# Refining a nanobody against a universal stress protein

The target was a universal stress protein from Actinomycetota: MPFERILVAVDGSESSNRALAKALELASLTGAELHALAVEGPLPAYAATVGEVDEVKREKDAFFRRLASGVRARADAAGVPIAVDIRPGHAAELIVRVAAERGADLIVLGRRGHFLRDHLLGSTADRVTESADCPVMIVK

The starting nanobody, numbered sequentially along its chain, was: QVQLQESGGGLVQPGGSLRLSCAASGTFSRNNWLGWYRQAPGKERELVASISSDGYPNYAESVEGRFTISRDNVKNTLYLQMNSLKPEDTAMYYCRDFKSSSWGQGTQVTVSS

A model of the two together, with the target as the first chain:
């Protein structure tokens, strides 16, 4: 069977939600093990004090807990088991590294988005496509 | 194809414990989730717990903290330890290999006084 272990990158955006939906469909059809990776980026520069760092960390933790809960809820509705992993790091590098660590034979990503800067999501997809040792699916 | 057979069900009082087993006729599929479903009379089959090939467990909210799923890849056996059983846990319990979409025949769990 092609695709035994699928890694999908999620960030809560509409683009990543469509990627998750496609990954769930594939896992359901193929029986592949599905793993979701949420990448926790660095703290913003404006969080310079200890108090500001603590507040930003609490906000990020809450965001990623809600993201993971939403991912699990969608997987449950689809009848597909999912592991959810939240890791700090740079998105493209971490996606490729986690895919290798977990033996993924497919990476599923959303296409270039329209967040703070259009290039952030697009450059992640480009860099993953260049660096990955397995097929990469970009979901529009 | 994997043939699955559940065992370990029975009649137990509320608060009691049971350990369900699911044996595979060969080896479980590599890189696969295994799971336990249950079906009470008049209800749809629902997922109770699942476990990945590397041991990552998921639980339904209704059983979290009371049930523990585990797998032994050497013995090719899936387990469900059920503690603090309640009457609402009464159901036929099924083992599933998500890769092959195989189901077992089920084992009955009945929790009553």
């Amino acid at each position: 069977m092609p695709f035994e272990r699928i890694l999908v990158a999620v960030d809560g955006s509409e683009s990543s939600n469509r990627a998750l939906a496609k990954a769930l469909e594939l896992a359901s059809l193929t029986g592949a093990e599905l793993h979701a990776l949420a990448v926790e980026g660095p703290l913003p520069a404006y969080a310079a004090t200890v108090g500001e760092v603590d507040e930003v960390k609490r906000e990020k933790d809450a965001f990623f807990r809600r993201l993971a809960s939403g991912v699990r809820a969608r997987a449950d509705a689809a009848g597909v088991p999912i592991a959810v992993d939240i890791r700090p790091g740079h998105a493209a590098e971490l996606i490729v590294r986690v895919a290798a660590e977990r033996g993924a034979d497919l990476i599923v990503l959303g296409r270039r988005g329209h967040f703070l800067r259009d290039h952030l999501l697009g450059s992640t997809a480009d860099r993953v496509t260049e660096s990955a040792d397995c097929p990469v699916m970009i979901v529009k | 194809q994997v043939q699955l057979q559940e065992s370990g069900g029975g009649l137990v009082q509320p608060g009691g414990s049971l350990r369900l087993s699911c044996a595979a006729s060969g080896t479980f599929s590599r890189n696969n989730w295994l799971g336990w479903y249950r079906q009470a009379p008049g209800k749809e089959r629902e997922l109770v717990a699942s476990i990945s090939s590397d041991g990552y467990p998921n639980y339904a909210e209704s059983v979290e903290g009371r049930f523990t799923i585990s797998r032994d890849n050497v013995k090719n056996t899936l387990y469900l330890q059920m503690n603090s059983l309640k009457p609402e846990d009464t159901a036929m319990y099924y083992c599933r290999d998500f890769k092959s979409s195989s189901w077992g025949q089920g084992t009955q769990v009945t929790v009553s006084s």

All structures and binding effects here were model predictions, and experiments might show otherwise.

## The loops around target Glu4, Arg5 and Glu33

The first trial made two nanobody substitutions in CDR2, Ser52Phe and Ser53His. Ser52 grazed target Glu33, while Ser53 hydrogen-bonded to target Arg5 and Glu33. Predicted binding was greatly reduced. No reliable pose emerged, perhaps because two rings could not fit where the small serines had been.

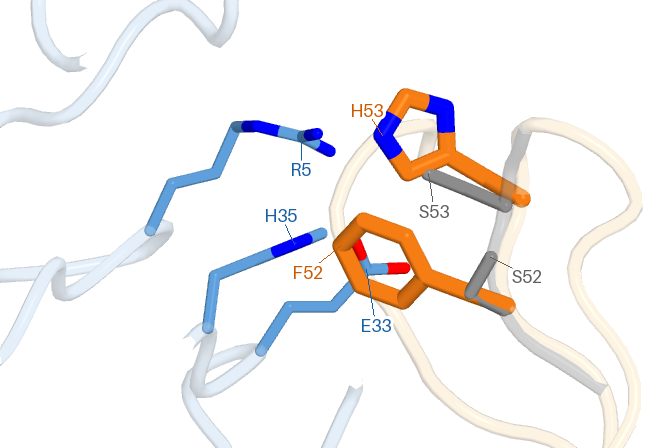
Ser52Phe and Ser53His laid onto the earlier pose, with old side chains gray, new ones orange, and target Arg5, Glu33 and His35 blue. In every panel, a dashed line is a polar contact in that particular model; the text follows the consensus of the predictions, so the two can differ.

Next came Asn32Gly and Lys99Arg. Asn32 made a backbone hydrogen bond to target Glu33, and Lys99 rested against target Gly31. Predicted affinity increased, and this became the current lead. Gly32 kept the backbone bond, while Arg99 bonded to the backbone of target Phe3 and lay against Glu4. Arginine's branched, donor-rich tip may have helped, although the substitutions were not separated. Nanobody Asn31 lost its packing against target Arg5, and Asp54 its salt bridge there.

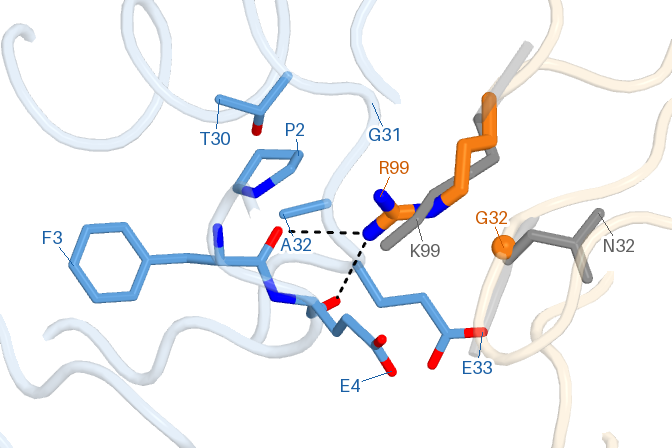
Asn32Gly and Lys99Arg near target Phe3, Glu4, Gly31 and Glu33.

Asn31Tyr then replaced a CDR1 residue that hydrogen-bonded to target Glu4 and Arg5. The variant was a better predicted binder and was carried forward. Tyr31 packed against both residues, and nanobody Asp54 regained its salt bridge to target Arg5, though Ser53 lost its bond there. A broad ring apparently suited these long side chains better than a small amide.

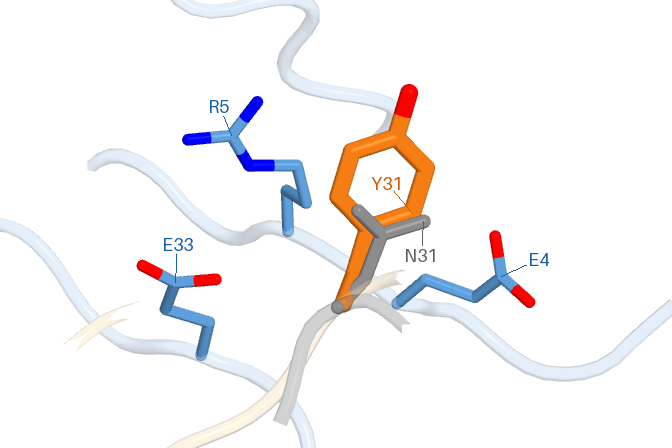
Asn31Tyr beside target Glu4, Arg5 and Glu33.

## The target's Pro81 to Val84 stretch and N-terminal loop

Tyr56Met and Arg99Tyr came together. Tyr56 lay on target Ala83 and hydrogen-bonded to Arg72 and the Val84 backbone. Arg99 by now bonded to the backbones of target Phe3 and Thr30, touched Gly31 and formed a salt bridge with Glu4. Predicted affinity decreased sharply. The nanobody could not be placed reliably, plausibly because two polar anchors were disturbed at once.

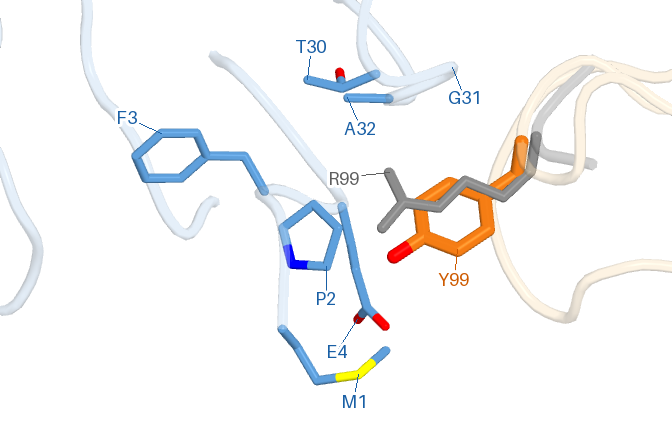
Arg99Tyr among target Phe3, Glu4, Thr30 and Gly31.

The following trial paired Tyr56Trp, at the site between target Arg72 and Ala83, with Asn58Ile, where the amide bonded to the backbone of target Ile82. The predicted effect was negative. Trp56 lay against target Ala83, Asp85 and Arg102, and Ile58 against target Pro81 and Ile82. That packing seemingly did not repay the hydrogen bonds lost at both positions.

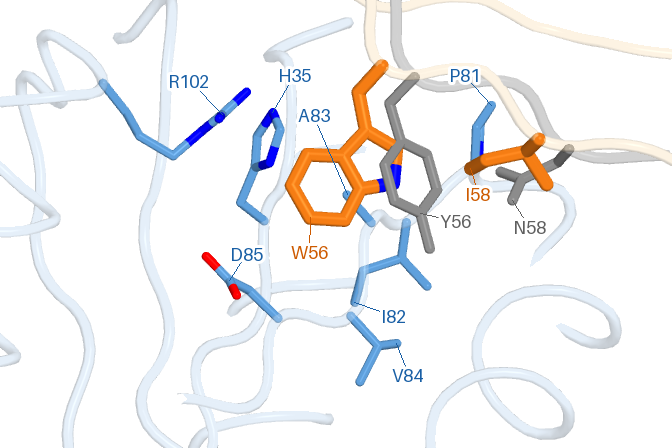
Tyr56Trp and Asn58Ile with target Pro81 through Asp85 and Arg102.

Tyr31Trp and Phe98Glu altered two rings, the first lying on target Glu4 and Arg5, the second on target Pro81. This was a much poorer predicted binder, with no dependable pose. A carboxylate probably made a poor partner for proline's nonpolar ring, though the bulkier tryptophan may also have mattered.

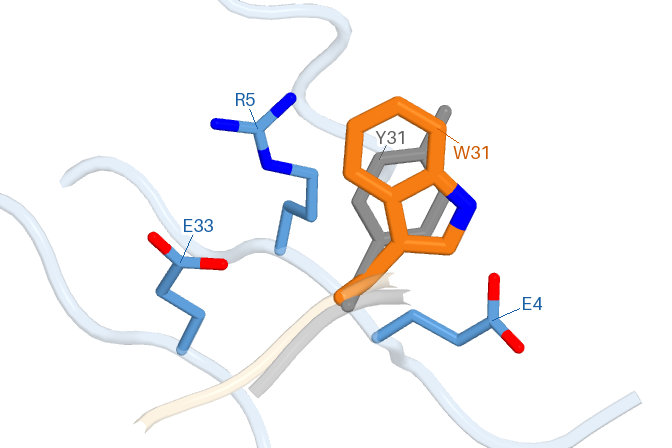
Tyr31Trp laid onto the earlier pose beside target Glu4, Arg5 and Glu33.

Ser50Gln and Asn58Asp changed residues that met target Pro81 and the Ile82 backbone, respectively. Predicted binding was severely reduced. Gln50 still touched the proline, but Asp58 had no lasting contact, and nanobody Trp33 and Arg99 lost their bonds to the target backbone. One likely cause was that an aspartate side chain, unlike asparagine's, cannot donate a hydrogen bond.

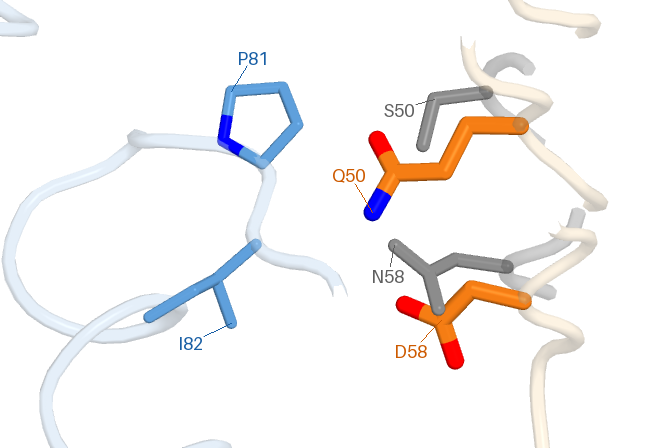
Ser50Gln and Asn58Asp beside target Pro81 and Ile82.

With Tyr56Val and Phe98Leu, the rings on target Ala83 and Pro81 became aliphatic side chains. The predicted effect was strongly negative, and no convincing complex formed. Smaller residues may have left gaps, and valine had no hydroxyl to continue the tyrosine's hydrogen bonding.

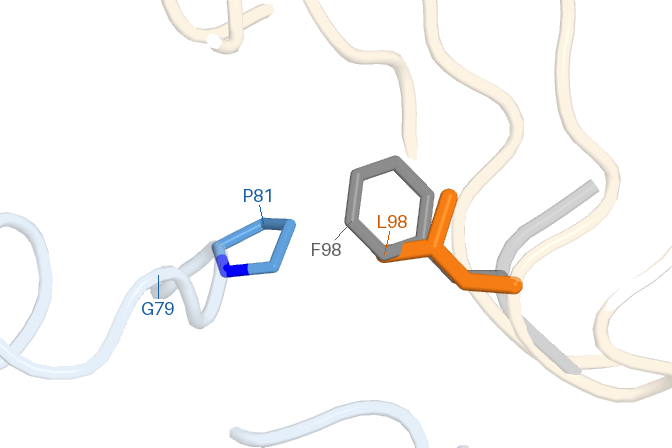
Phe98Leu near target Gly79 and Pro81.

## CDR3 and the charged patch

Phe98Glu and Arg99Gln changed CDR3 neighbours, one resting on target Pro81 and the other engaging target Phe3, Glu4 and Thr30. Predicted affinity decreased steeply. There was no trustworthy pose to inspect, but making this loop more negative near target Glu4 was a plausible liability.

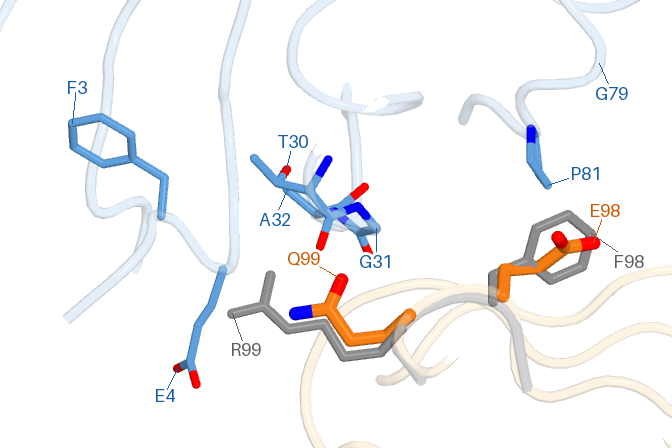
Phe98Glu and Arg99Gln laid onto the earlier pose near target Phe3, Glu4, Thr30 and Pro81.

Asp54Thr was then combined with Arg99Lys. Asp54 formed salt bridges with target Arg5 and Arg102, while Arg99 held target Glu4 and the nearby backbone. The result was a far poorer predicted binder, whose placement was uncertain. Threonine lacked the charge for those bridges, and lysine probably could not reproduce arginine's spread of hydrogen bonds. Since the starting design had docked with Lys99, lysine alone was an incomplete explanation.

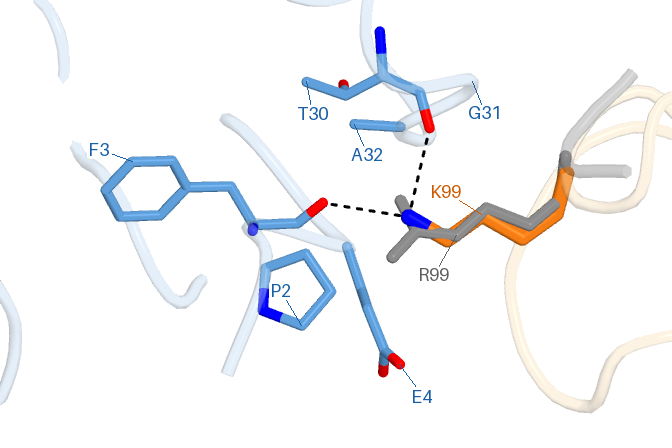
Arg99Lys near target Phe3, Glu4, Thr30 and Gly31.

Tyr31Phe and Arg99Ile changed two residues that shared target Glu4 as a partner. Predicted binding was greatly reduced, and the model settled on no clear pose. Losing arginine's charge and donors seemed the likelier cause, but the value of the tyrosine hydroxyl remained unresolved.

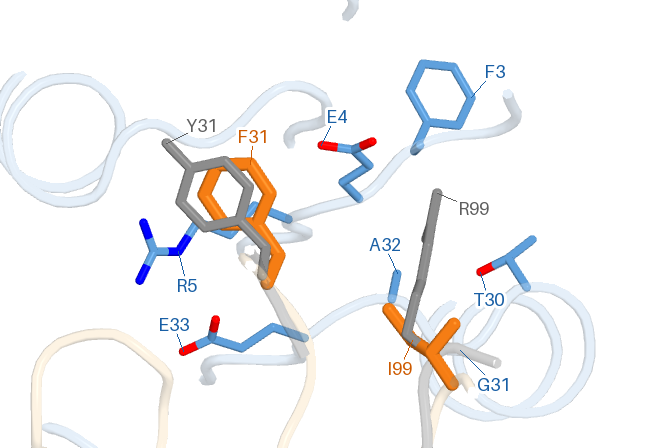
Tyr31Phe and Arg99Ile around target Phe3, Glu4, Arg5 and Glu33.

## CDR1 and CDR2

Tyr31Glu, on its own, replaced the ring lying across target Glu4 and Arg5. Predicted affinity decreased by a wide margin. Glu31 formed a salt bridge with target Arg5 but sat near the like charges of Glu4 and Glu33. Nanobody Asp54 lost its own bridge to that arginine, and Trp33 its bond to the target Pro81 backbone. Repulsion and competition for the arginine probably outweighed the new pairing.

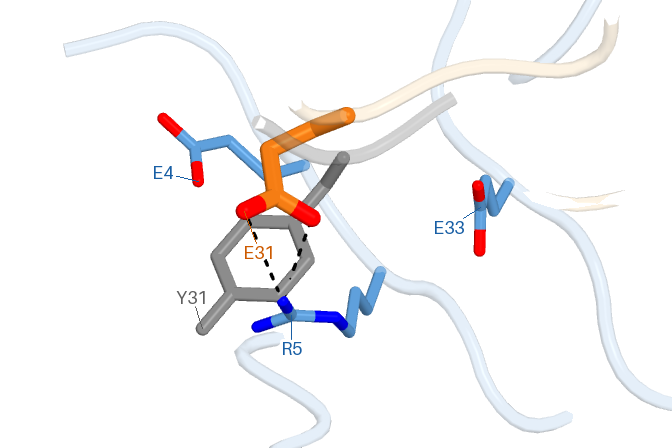
Tyr31Glu with target Glu4, Arg5 and Glu33.

Arg30Lys and Ser52Asn followed. Arg30 had no persistent target contact, and Ser52 only brushed target Glu33. Predicted binding was improved, so both substitutions joined the current lead. Lys30 remained uninvolved, while Asn52 packed against target Glu33, although nanobody Trp33 lost its bond to the target Pro81 backbone. A modestly larger polar residue at 52 may have filled spare room, but its contribution was not isolated.

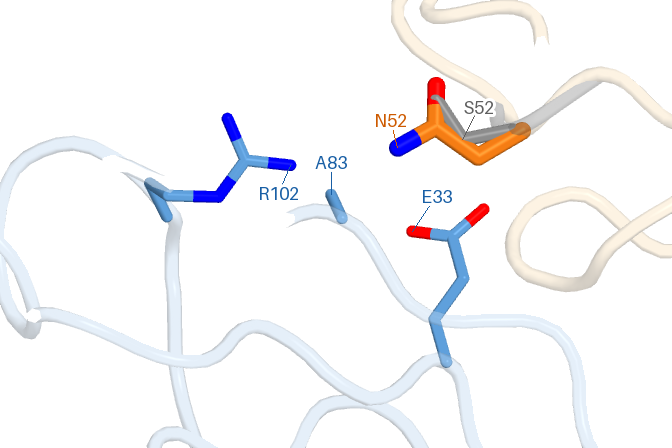
Ser52Asn with target Glu33, Ala83 and Arg102.

Tyr56Gln exchanged the residue that linked target Arg72, Ala83 and Val84. The predicted effect was large and negative. Gln56 merely skimmed target His35, Ala83 and Arg102, even as nanobody Trp33 recovered its backbone bond. This single substitution suggested that polarity was insufficient without tyrosine's reach and flat surface.

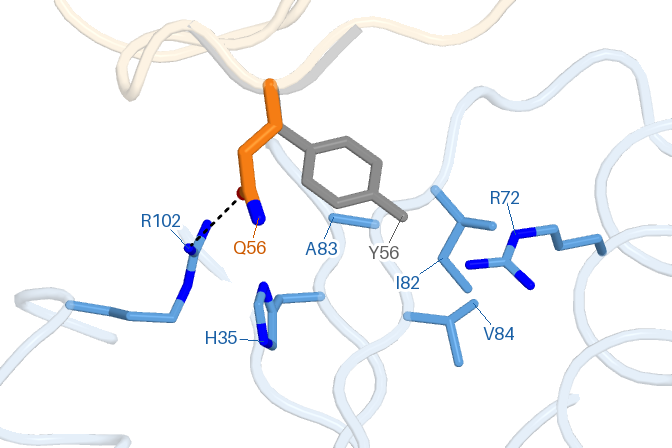
Tyr56Gln among target His35, Arg72, Ala83, Val84 and Arg102.

Gly55Asp and Pro57Thr changed two CDR2 residues that had no regular contact with the target. Predicted binding was essentially unchanged, and the current lead stayed. Neither new residue engaged the target, which probably explained the tolerance.

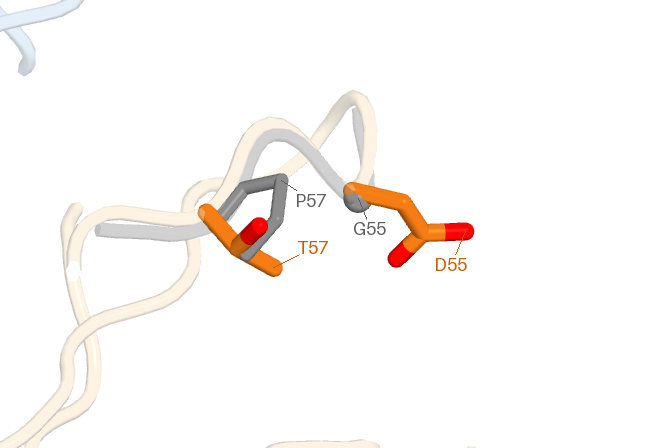
Gly55Asp and Pro57Thr, with no target residue close enough to draw.

## The interface as a whole

The best design carried Arg30Lys, Asn31Tyr, Asn32Gly, Ser52Asn and Lys99Arg. It was a far better predicted binder than the start, with moderate confidence in its modelled interface.

Its sequence was: QVQLQESGGGLVQPGGSLRLSCAASGTFSKYGWLGWYRQAPGKERELVASINSDGYPNYAESVEGRFTISRDNVKNTLYLQMNSLKPEDTAMYYCRDFRSSSWGQGTQVTVSS

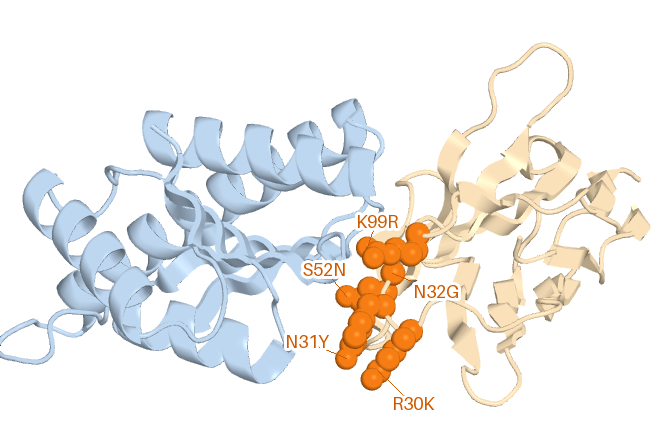
The final complex, with the target pale blue, the nanobody pale orange and side chains that differ from the start as orange spheres.

So what did this target want from a binder? At the patch formed by target Glu4, Arg5 and Glu33, the predictions favored tyrosine at nanobody position 31, compact polar residues at 52 and 53, and a backbone hydrogen bond from 32. Nanobody Asp54 paired with the target's arginines, and Arg99 reached the backbones of target Phe3 and Thr30.

Along target Pro81 to Val84, they favored nanobody Tyr56 for both packing and hydrogen bonds, an amide at 58 and an aromatic ring at 98. Nanobody Trp33, which was never varied, and Ser50 completed that surface. The evidence was most direct for the tyrosines at 31 and 56, since the other preferences came from paired substitutions.

The predictions disfavored acid at 31 and, less certainly, at 58 and 98. They also argued against bulky rings at 52 and 53 together, and against trading the hydrogen bonds at 56, 58 and 99 for nonpolar contact.